# Minibinder mutations against a fucolectin-like protein from Cobitinae

Target, a fucolectin-like protein from Cobitinae (possibly a single domain of it): MTGRSFHSCGTAPEKKEAKSSAIKSVEGEGPGGQRRVEKVLKRVLESENVARRGTAIQPSTYSTFVAQNAIDGKRYGSGEAAYCSITGSVLSPWWRLDLQYIYEIGTVIITDRSDGLPDQTNGAEIRIGNSLENKGNNNTRCAITSGFLRGQTISYSCNGMEGRYVNVVMTGRTSHLSLCEVEVYGKRNF

Starting binder: MTEEELLRRLSRSFGGVVDERFLAAARAFYAALKRRGLLDSEEFKDDEIMAEFFERFAQELYQ

The two are predicted to dock like this:
Amino acid sequence: MTGRSFHSCGTAPEKKEAKSSAIKSVEGEGPGGQRRVEKVLKRVLESENVARRGTAIQPSTYSTFVAQNAIDGKRYGSGEAAYCSITGSVLSPWWRLDLQYIYEIGTVIITDRSDGLPDQTNGAEIRIGNSLENKGNNNTRCAITSGFLRGQTISYSCNGMEGRYVNVVMTGRTSHLSLCEVEVYGKRNF
Amino acid sequence: MTEEELLRRLSRSFGGVVDERFLAAARAFYAALKRRGLLDSEEFKDDEIMAEFFERFAQELYQ
Repeated sequence: MTGRSFHSCGTAPEKKEAKSSAIKSVEGEGPGGQRRVEKVLKRVLESENVARRGTAIQPSTYSTFVAQNAIDGKRYGSGEAAYCSITGSVLSPWWRLDLQYIYEIGTVIITDRSDGLPDQTNGAEIRIGNSLENKGNNNTRCAITSGFLRGQTISYSCNGMEGRYVNVVMTGRTSHLSLCEVEVYGKRNF
Repeated sequence: MTEEELLRRLSRSFGGVVDERFLAAARAFYAALKRRGLLDSEEFKDDEIMAEFFERFAQELYQ
């Protein structure tokens, strides 16, 4: 986590175009510069993929496919299951993300495995809330997953539902639950 | 949290060269957080979270 730095950004030339005047504007320009800084801070605070900073658990793990694999920031399942979380085959398998803070959650995005096992991702409930009752699986339902086939990324609108916990659960089925990436776009309740 | 403390925390998390652009962005970030009353928010007690917000802030500021 300490690898993030001002210098680790992508291709340098595009990022270094003539920005010094913007900095001077922010530091010494009075109300106009302050307003620009406020707009930038507001945009930064309004939405980001907050899943990357959370911790994930699941009731059991198939092979080495730990729960944390689903939030490692790699959306695409490149055919290597190492980027996915996979539970054991259990009744009502689930996966829980702890965001550490309460967020207003706009969108949850799920990517399934690229090798064609969509029944391990379809038919799951996305649940969002602040309770750990029943492992978090009793929180309010945002959506039910469907339409996965093979390495697809599908977005679910959660319309600003507040939650610290995001659960994905297949209630009443004995199955694996596989998630190759879960992204959660929300803003903090500061 | 003081501006000096914020600068120290960001510098530790940054790992790179702390230049005039870094300092200008960090001071702007501090002032903006102060105006919004966010300096004492629970989330910014976590250095990694604060550094991530700062990095995005600085990138947007320099566009």

Every structure and binding outcome here came from computational prediction, not from measurement.

## Candidate 1: E48A

E48A was predicted to leave binding about unchanged from the starting design, which remained the reference. Neither glutamate nor alanine at this spot in the binder's third helix kept a steady contact with the target, so trimming the side chain apparently cost little in this pose.

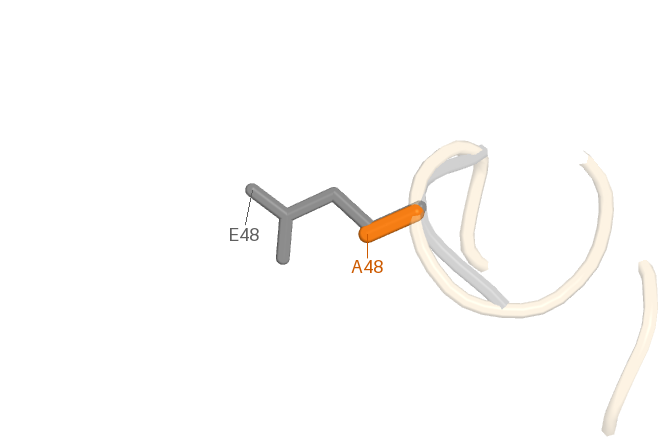
E48A, with the old side chain in gray and the new in orange; target residues, blue in these close-ups, are too distant to be drawn here. Each close-up shows one of several predicted models, with close polar atoms joined by dashes; the discussion ignores those that don't recur across predictions.

## Candidate 2: F57I

F57I was predicted to diminish binding and was dropped. Phe57, in the binder's third helix, had rested against Val37, Val40 and Leu41 on a target helix. With isoleucine, the binder could not be placed reliably. A smaller, branched side chain probably could not cover this hydrophobic patch as the ring did.

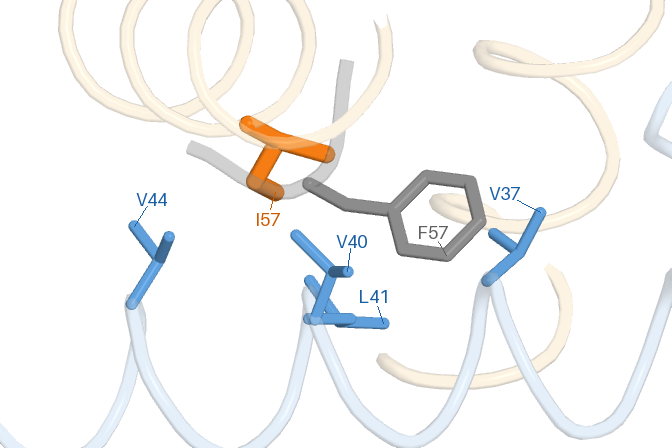
F57I beside target Val37, Val40, Leu41 and Val44.

## Candidate 3: F14M, E43R and L61M

Together, F14M, E43R and L61M gave a large predicted boost to binding and made a new reference. In the first helix, Met14 grazed target Arg4, where Phe14 had lacked a steady partner. In a binder loop, Glu43 had lain against target Tyr101 and Phe190, whereas its arginine replacement only brushed Leu45. In the third helix, Met61 kept leucine's contact with target Val37, lost Val26 and a backbone hydrogen bond to Arg36, and leaned on Arg36 and Val40.

The binder also moved, bringing its Arg56 to target Tyr185 and its Gln59 to Ser155 and Ser157. That repositioning may have mattered, but no single mutation could be credited.

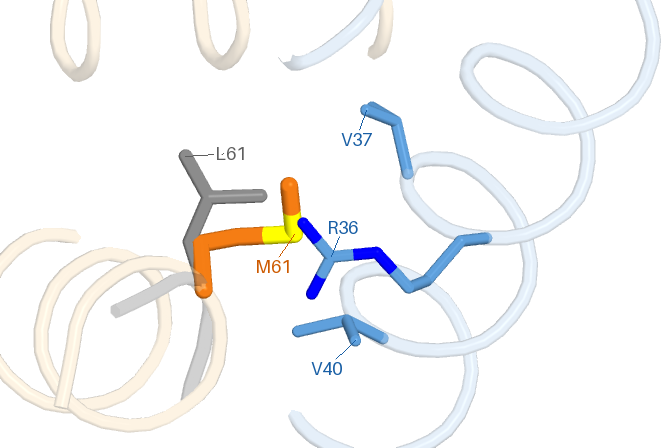
L61M beside target Arg36, Val37 and Val40, with the old binder overlaid on the new pose.

## Candidate 4: S13Y

Predicted binding diminished with S13Y, so serine stayed. Ser13, in the binder's first helix, had lightly touched target Thr2. Tyrosine found no lasting partner and the binder shifted, suggesting that the bulky ring was a poor fit here.

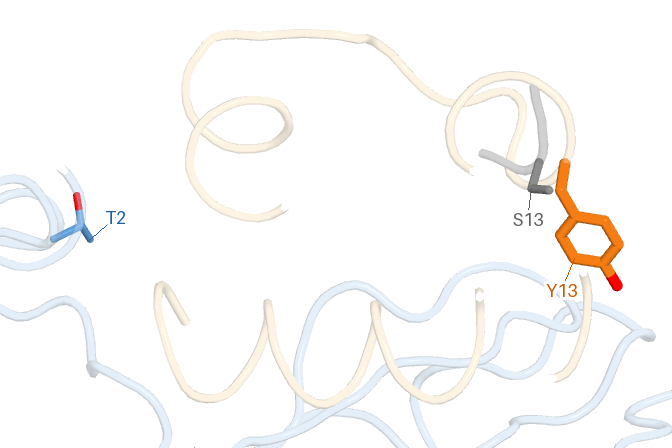
S13Y near target Thr2.

## Candidate 5: R35K

R35K was also predicted to diminish binding and was set aside. Arg35, in the binder's second helix, had formed a salt bridge with target Glu38, which lysine only grazed in an altered pose. The charge was the same, so arginine's reach and broad guanidinium group were probably what counted.

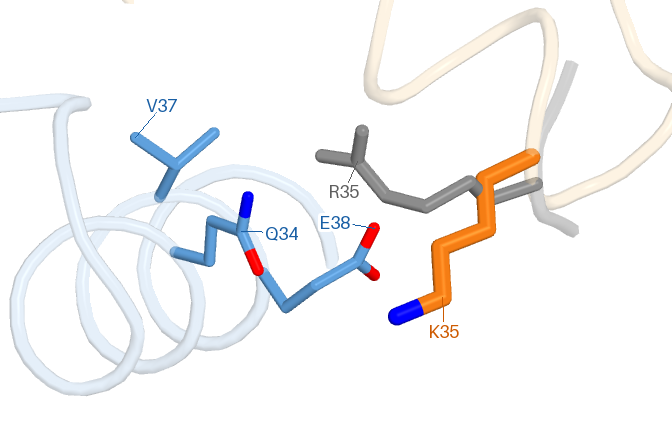
R35K beside target Gln34, Val37 and Glu38.

## Candidate 6: A32M

With A32M, predicted binding diminished sharply, and alanine was retained. Ala32, in the binder's second helix, had sat against target Leu41. The methionine variant gave no trustworthy docking arrangement, plausibly because the longer side chain crowded a spot where the helices met closely.

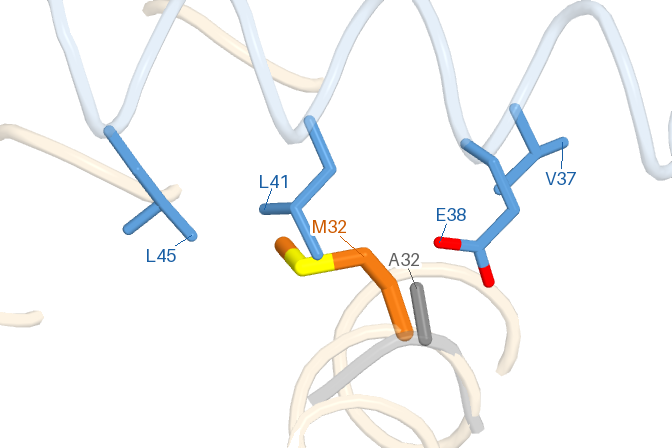
A32M overlaid on the earlier pose, beside target Val37, Glu38, Leu41 and Leu45.

## Candidate 7: R36N

R36N was predicted to diminish binding greatly and was discarded. Arg36 of the binder's second helix had paired with the charge of target Glu38 while lying against Leu41. Asparagine kept only a hydrogen bond to Glu38, and the binder moved. A short, neutral amide apparently could not replace both a charged tip and a long aliphatic stem.

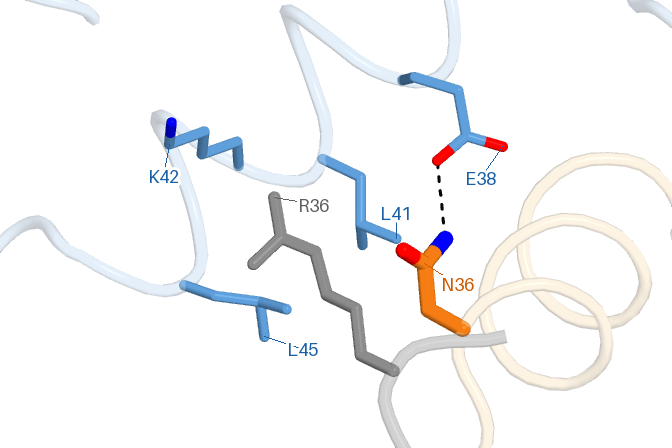
R36N beside target Glu38, Leu41, Lys42 and Leu45.

## Candidate 8: V17S

V17S made no clear difference to predicted binding, and the reference stood. Val17, in a binder loop, had touched target His7, while serine held no steady contact in a shifted pose. That small contact seemed dispensable.

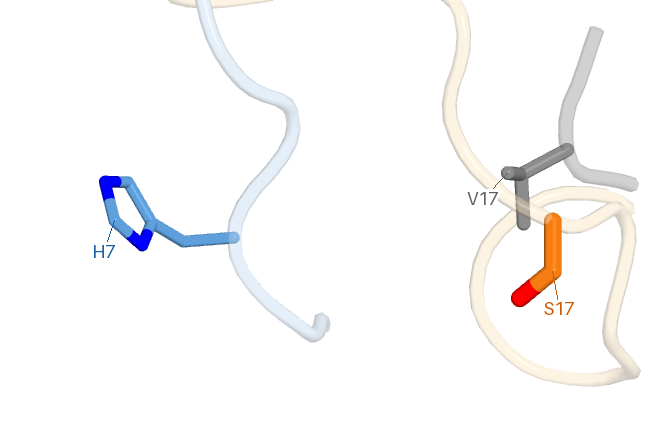
V17S near target His7.

## Candidate 9: E52H

E52H was predicted to boost binding and became the reference. Glu52, in the binder's third helix, had only skimmed target Tyr185. Histidine hydrogen-bonded to Ser47 and Thr107 and nestled against Gly106, Thr107 and Tyr185. A compact ring with polar nitrogens likely suited this partly polar, partly aromatic surface.

As the binder resettled, its Asp46 gained a salt bridge to target Arg75 and its Glu48 a hydrogen bond to Ser155, although its Arg56 and Gln59 lost hydrogen bonds to the target backbone.

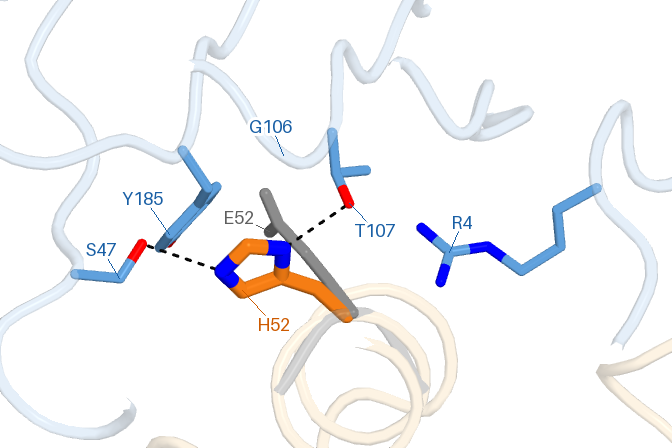
E52H beside target Arg4, Ser47, Gly106, Thr107 and Tyr185, with the old binder overlaid on the new pose.

## Candidate 10: F53W, R56Q and E60S

The combination of F53W, R56Q and E60S was predicted to diminish binding severely and was not kept. All three lay in the binder's third helix. Phe53 had covered target Val44, Leu45 and Ser47. Arg56 had touched Val44 and formed a salt bridge with Glu104, while Glu60 had touched Val40 and paired with target Arg43.

No dependable pose emerged for the variant. The larger ring, the lost charges or both could have been responsible.

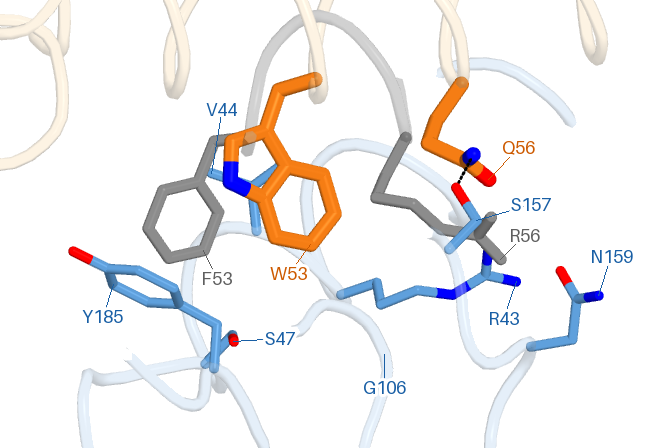
F53W and R56Q amid target residues including Arg43, Val44, Ser47 and Tyr185.

## Candidate 11: M61L

Restoring leucine with M61L boosted predicted binding, and this candidate took over as the reference. Both side chains, near the end of the binder's third helix, touched target Val37 and Val40, and the backbone hydrogen bond to target Arg36 persisted. Leucine gave up packing with that arginine but reached Val26, as did the binder's Tyr62. Its branched shape may have fitted these valines better. Binder Glu55 also gained contact with target Cys9.

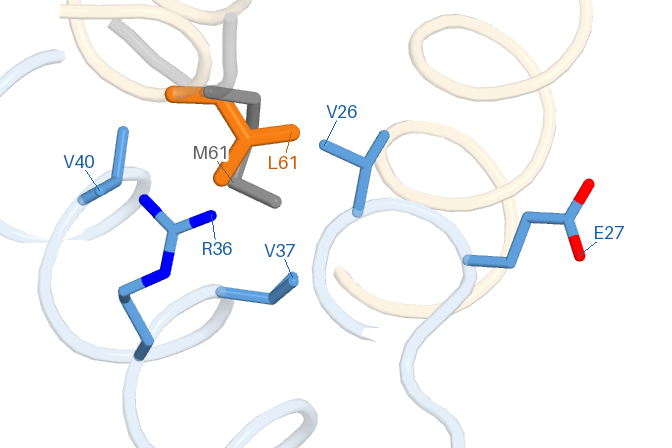
M61L beside target Val26, Glu27, Arg36, Val37 and Val40.

## Candidate 12: F57L

F57L diminished predicted binding steeply, so phenylalanine stayed. Binder Phe57 had still covered target Val37, Val40 and Leu41, and with leucine the complex could not be modelled with confidence. Taken with F57I, this suggested that the patch needed the size or flat face of an aromatic ring as well as hydrophobicity.

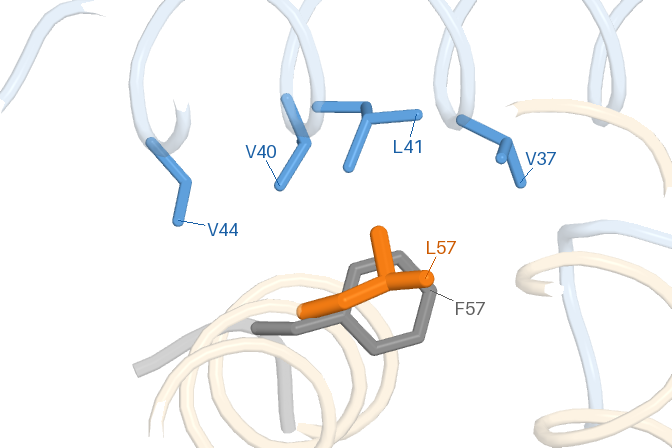
F57L beside target Val37, Val40, Leu41 and Val44.

## Candidate 13: E55W

E55W was predicted to diminish binding by a wide margin and was rejected. Glu55, in the binder's third helix, had formed a salt bridge with target Arg4, hydrogen-bonded to Ser157 and touched Cys9. Tryptophan held none of these, and the binder's Met14 and Ala51 lost Arg4 too. The carboxylate may have held that arginine in place for its neighbors.

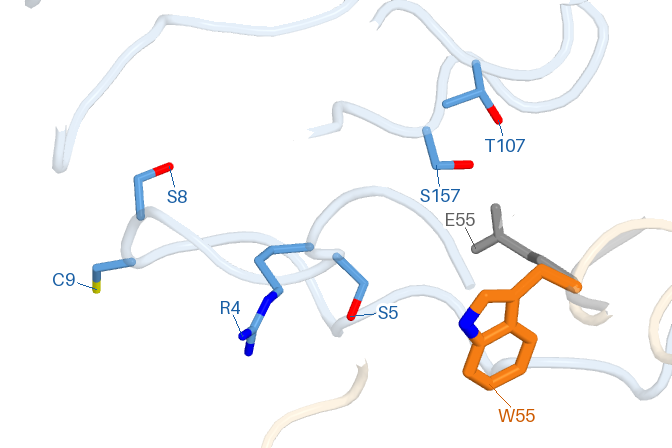
E55W among target residues including Arg4, Cys9 and Ser157.

## Candidate 14: E55L

For E55L, too, predicted binding was greatly diminished, and the reference was unchanged. Leucine gave up glutamate's links to target Arg4, Cys9 and Ser157 and merely brushed Phe6. Binder Met14 again lost Arg4, and a new contact between binder Arg21 and target Ile23 did not compensate. Since leucine is much smaller than tryptophan, the missing carboxylate explained both results better than bulk did.

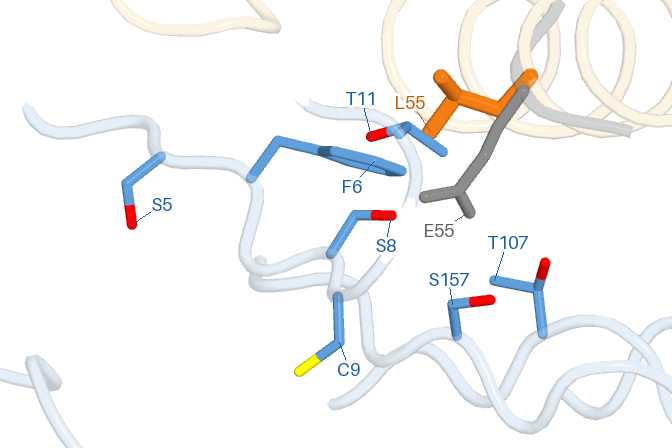
E55L among target residues including Phe6, Cys9 and Ser157.

## Candidate 15: M14F

M14F was predicted to boost binding and was carried forward. Met14, in the binder's first helix, had by now settled against target Arg4 and Phe6. Phenylalanine kept both and added Ser5, its broad ring probably covering this loop more fully. Binder Val17 also reached Phe6 and Glu60 gained a salt bridge to target Lys187, while binder Ala51 lost its backbone hydrogen bond to Arg4.

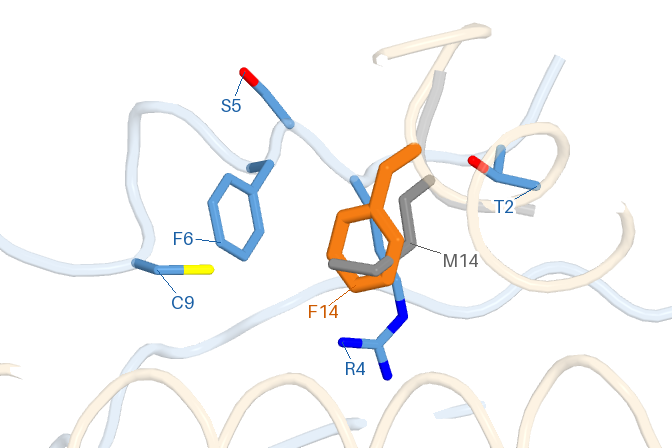
M14F beside target Thr2, Arg4, Ser5, Phe6 and Cys9.

## The resulting design

Candidate 15 was the best overall, with a confidently modelled interface and far stronger predicted binding than the start.

Final binder: MTEEELLRRLSRSFGGVVDERFLAAARAFYAALKRRGLLDSERFKDDEIMAHFFERFAQELYQ

Only E43R and E52H remained. Undoing the other two mutations of candidate 3 each improved predicted binding in later backgrounds, hinting that E43R drove that early gain. However, it was never tried alone, and binder Arg43 had no steady final contact to explain such an effect.

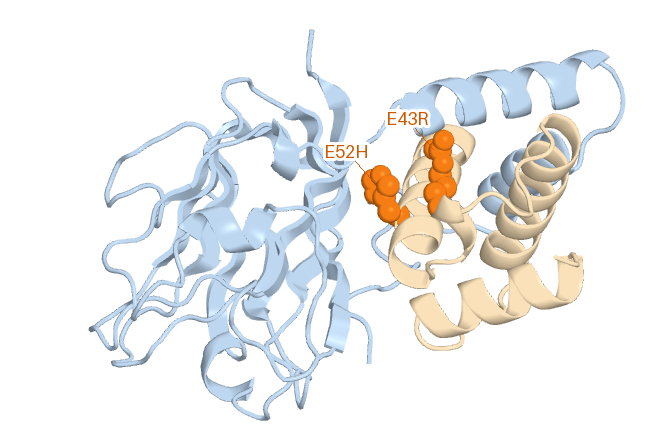
The final complex, with the target in pale blue, the binder in pale orange and the side chains that differ from the start as orange spheres.

## What this target wants from a binder

Over the hydrophobic face formed by target Val37, Val40, Leu41 and Val44, the predictions favored aromatic Phe57, small Ala32 and branched Leu61, which also reached Val26. Beside that face, they favored long, positive arginines at binder positions 35 and 36, near target Glu38 and Leu41.

At the target's N-terminal loop, they favored acidic Glu55 opposite Arg4 and, in the final pose, aromatic Phe14 against Arg4, Ser5 and Phe6. By target Ser47, Thr107 and Tyr185, they preferred the hydrogen-bonding ring of His52. Binder Phe53, Arg56 and Glu60 appeared important as a group, with their individual shares unresolved.

The predictions argued against bulkier side chains at binder positions 13 and 32, shorter ones at 35 and 36, hydrophobic replacements at 55, and leucine or isoleucine at 57.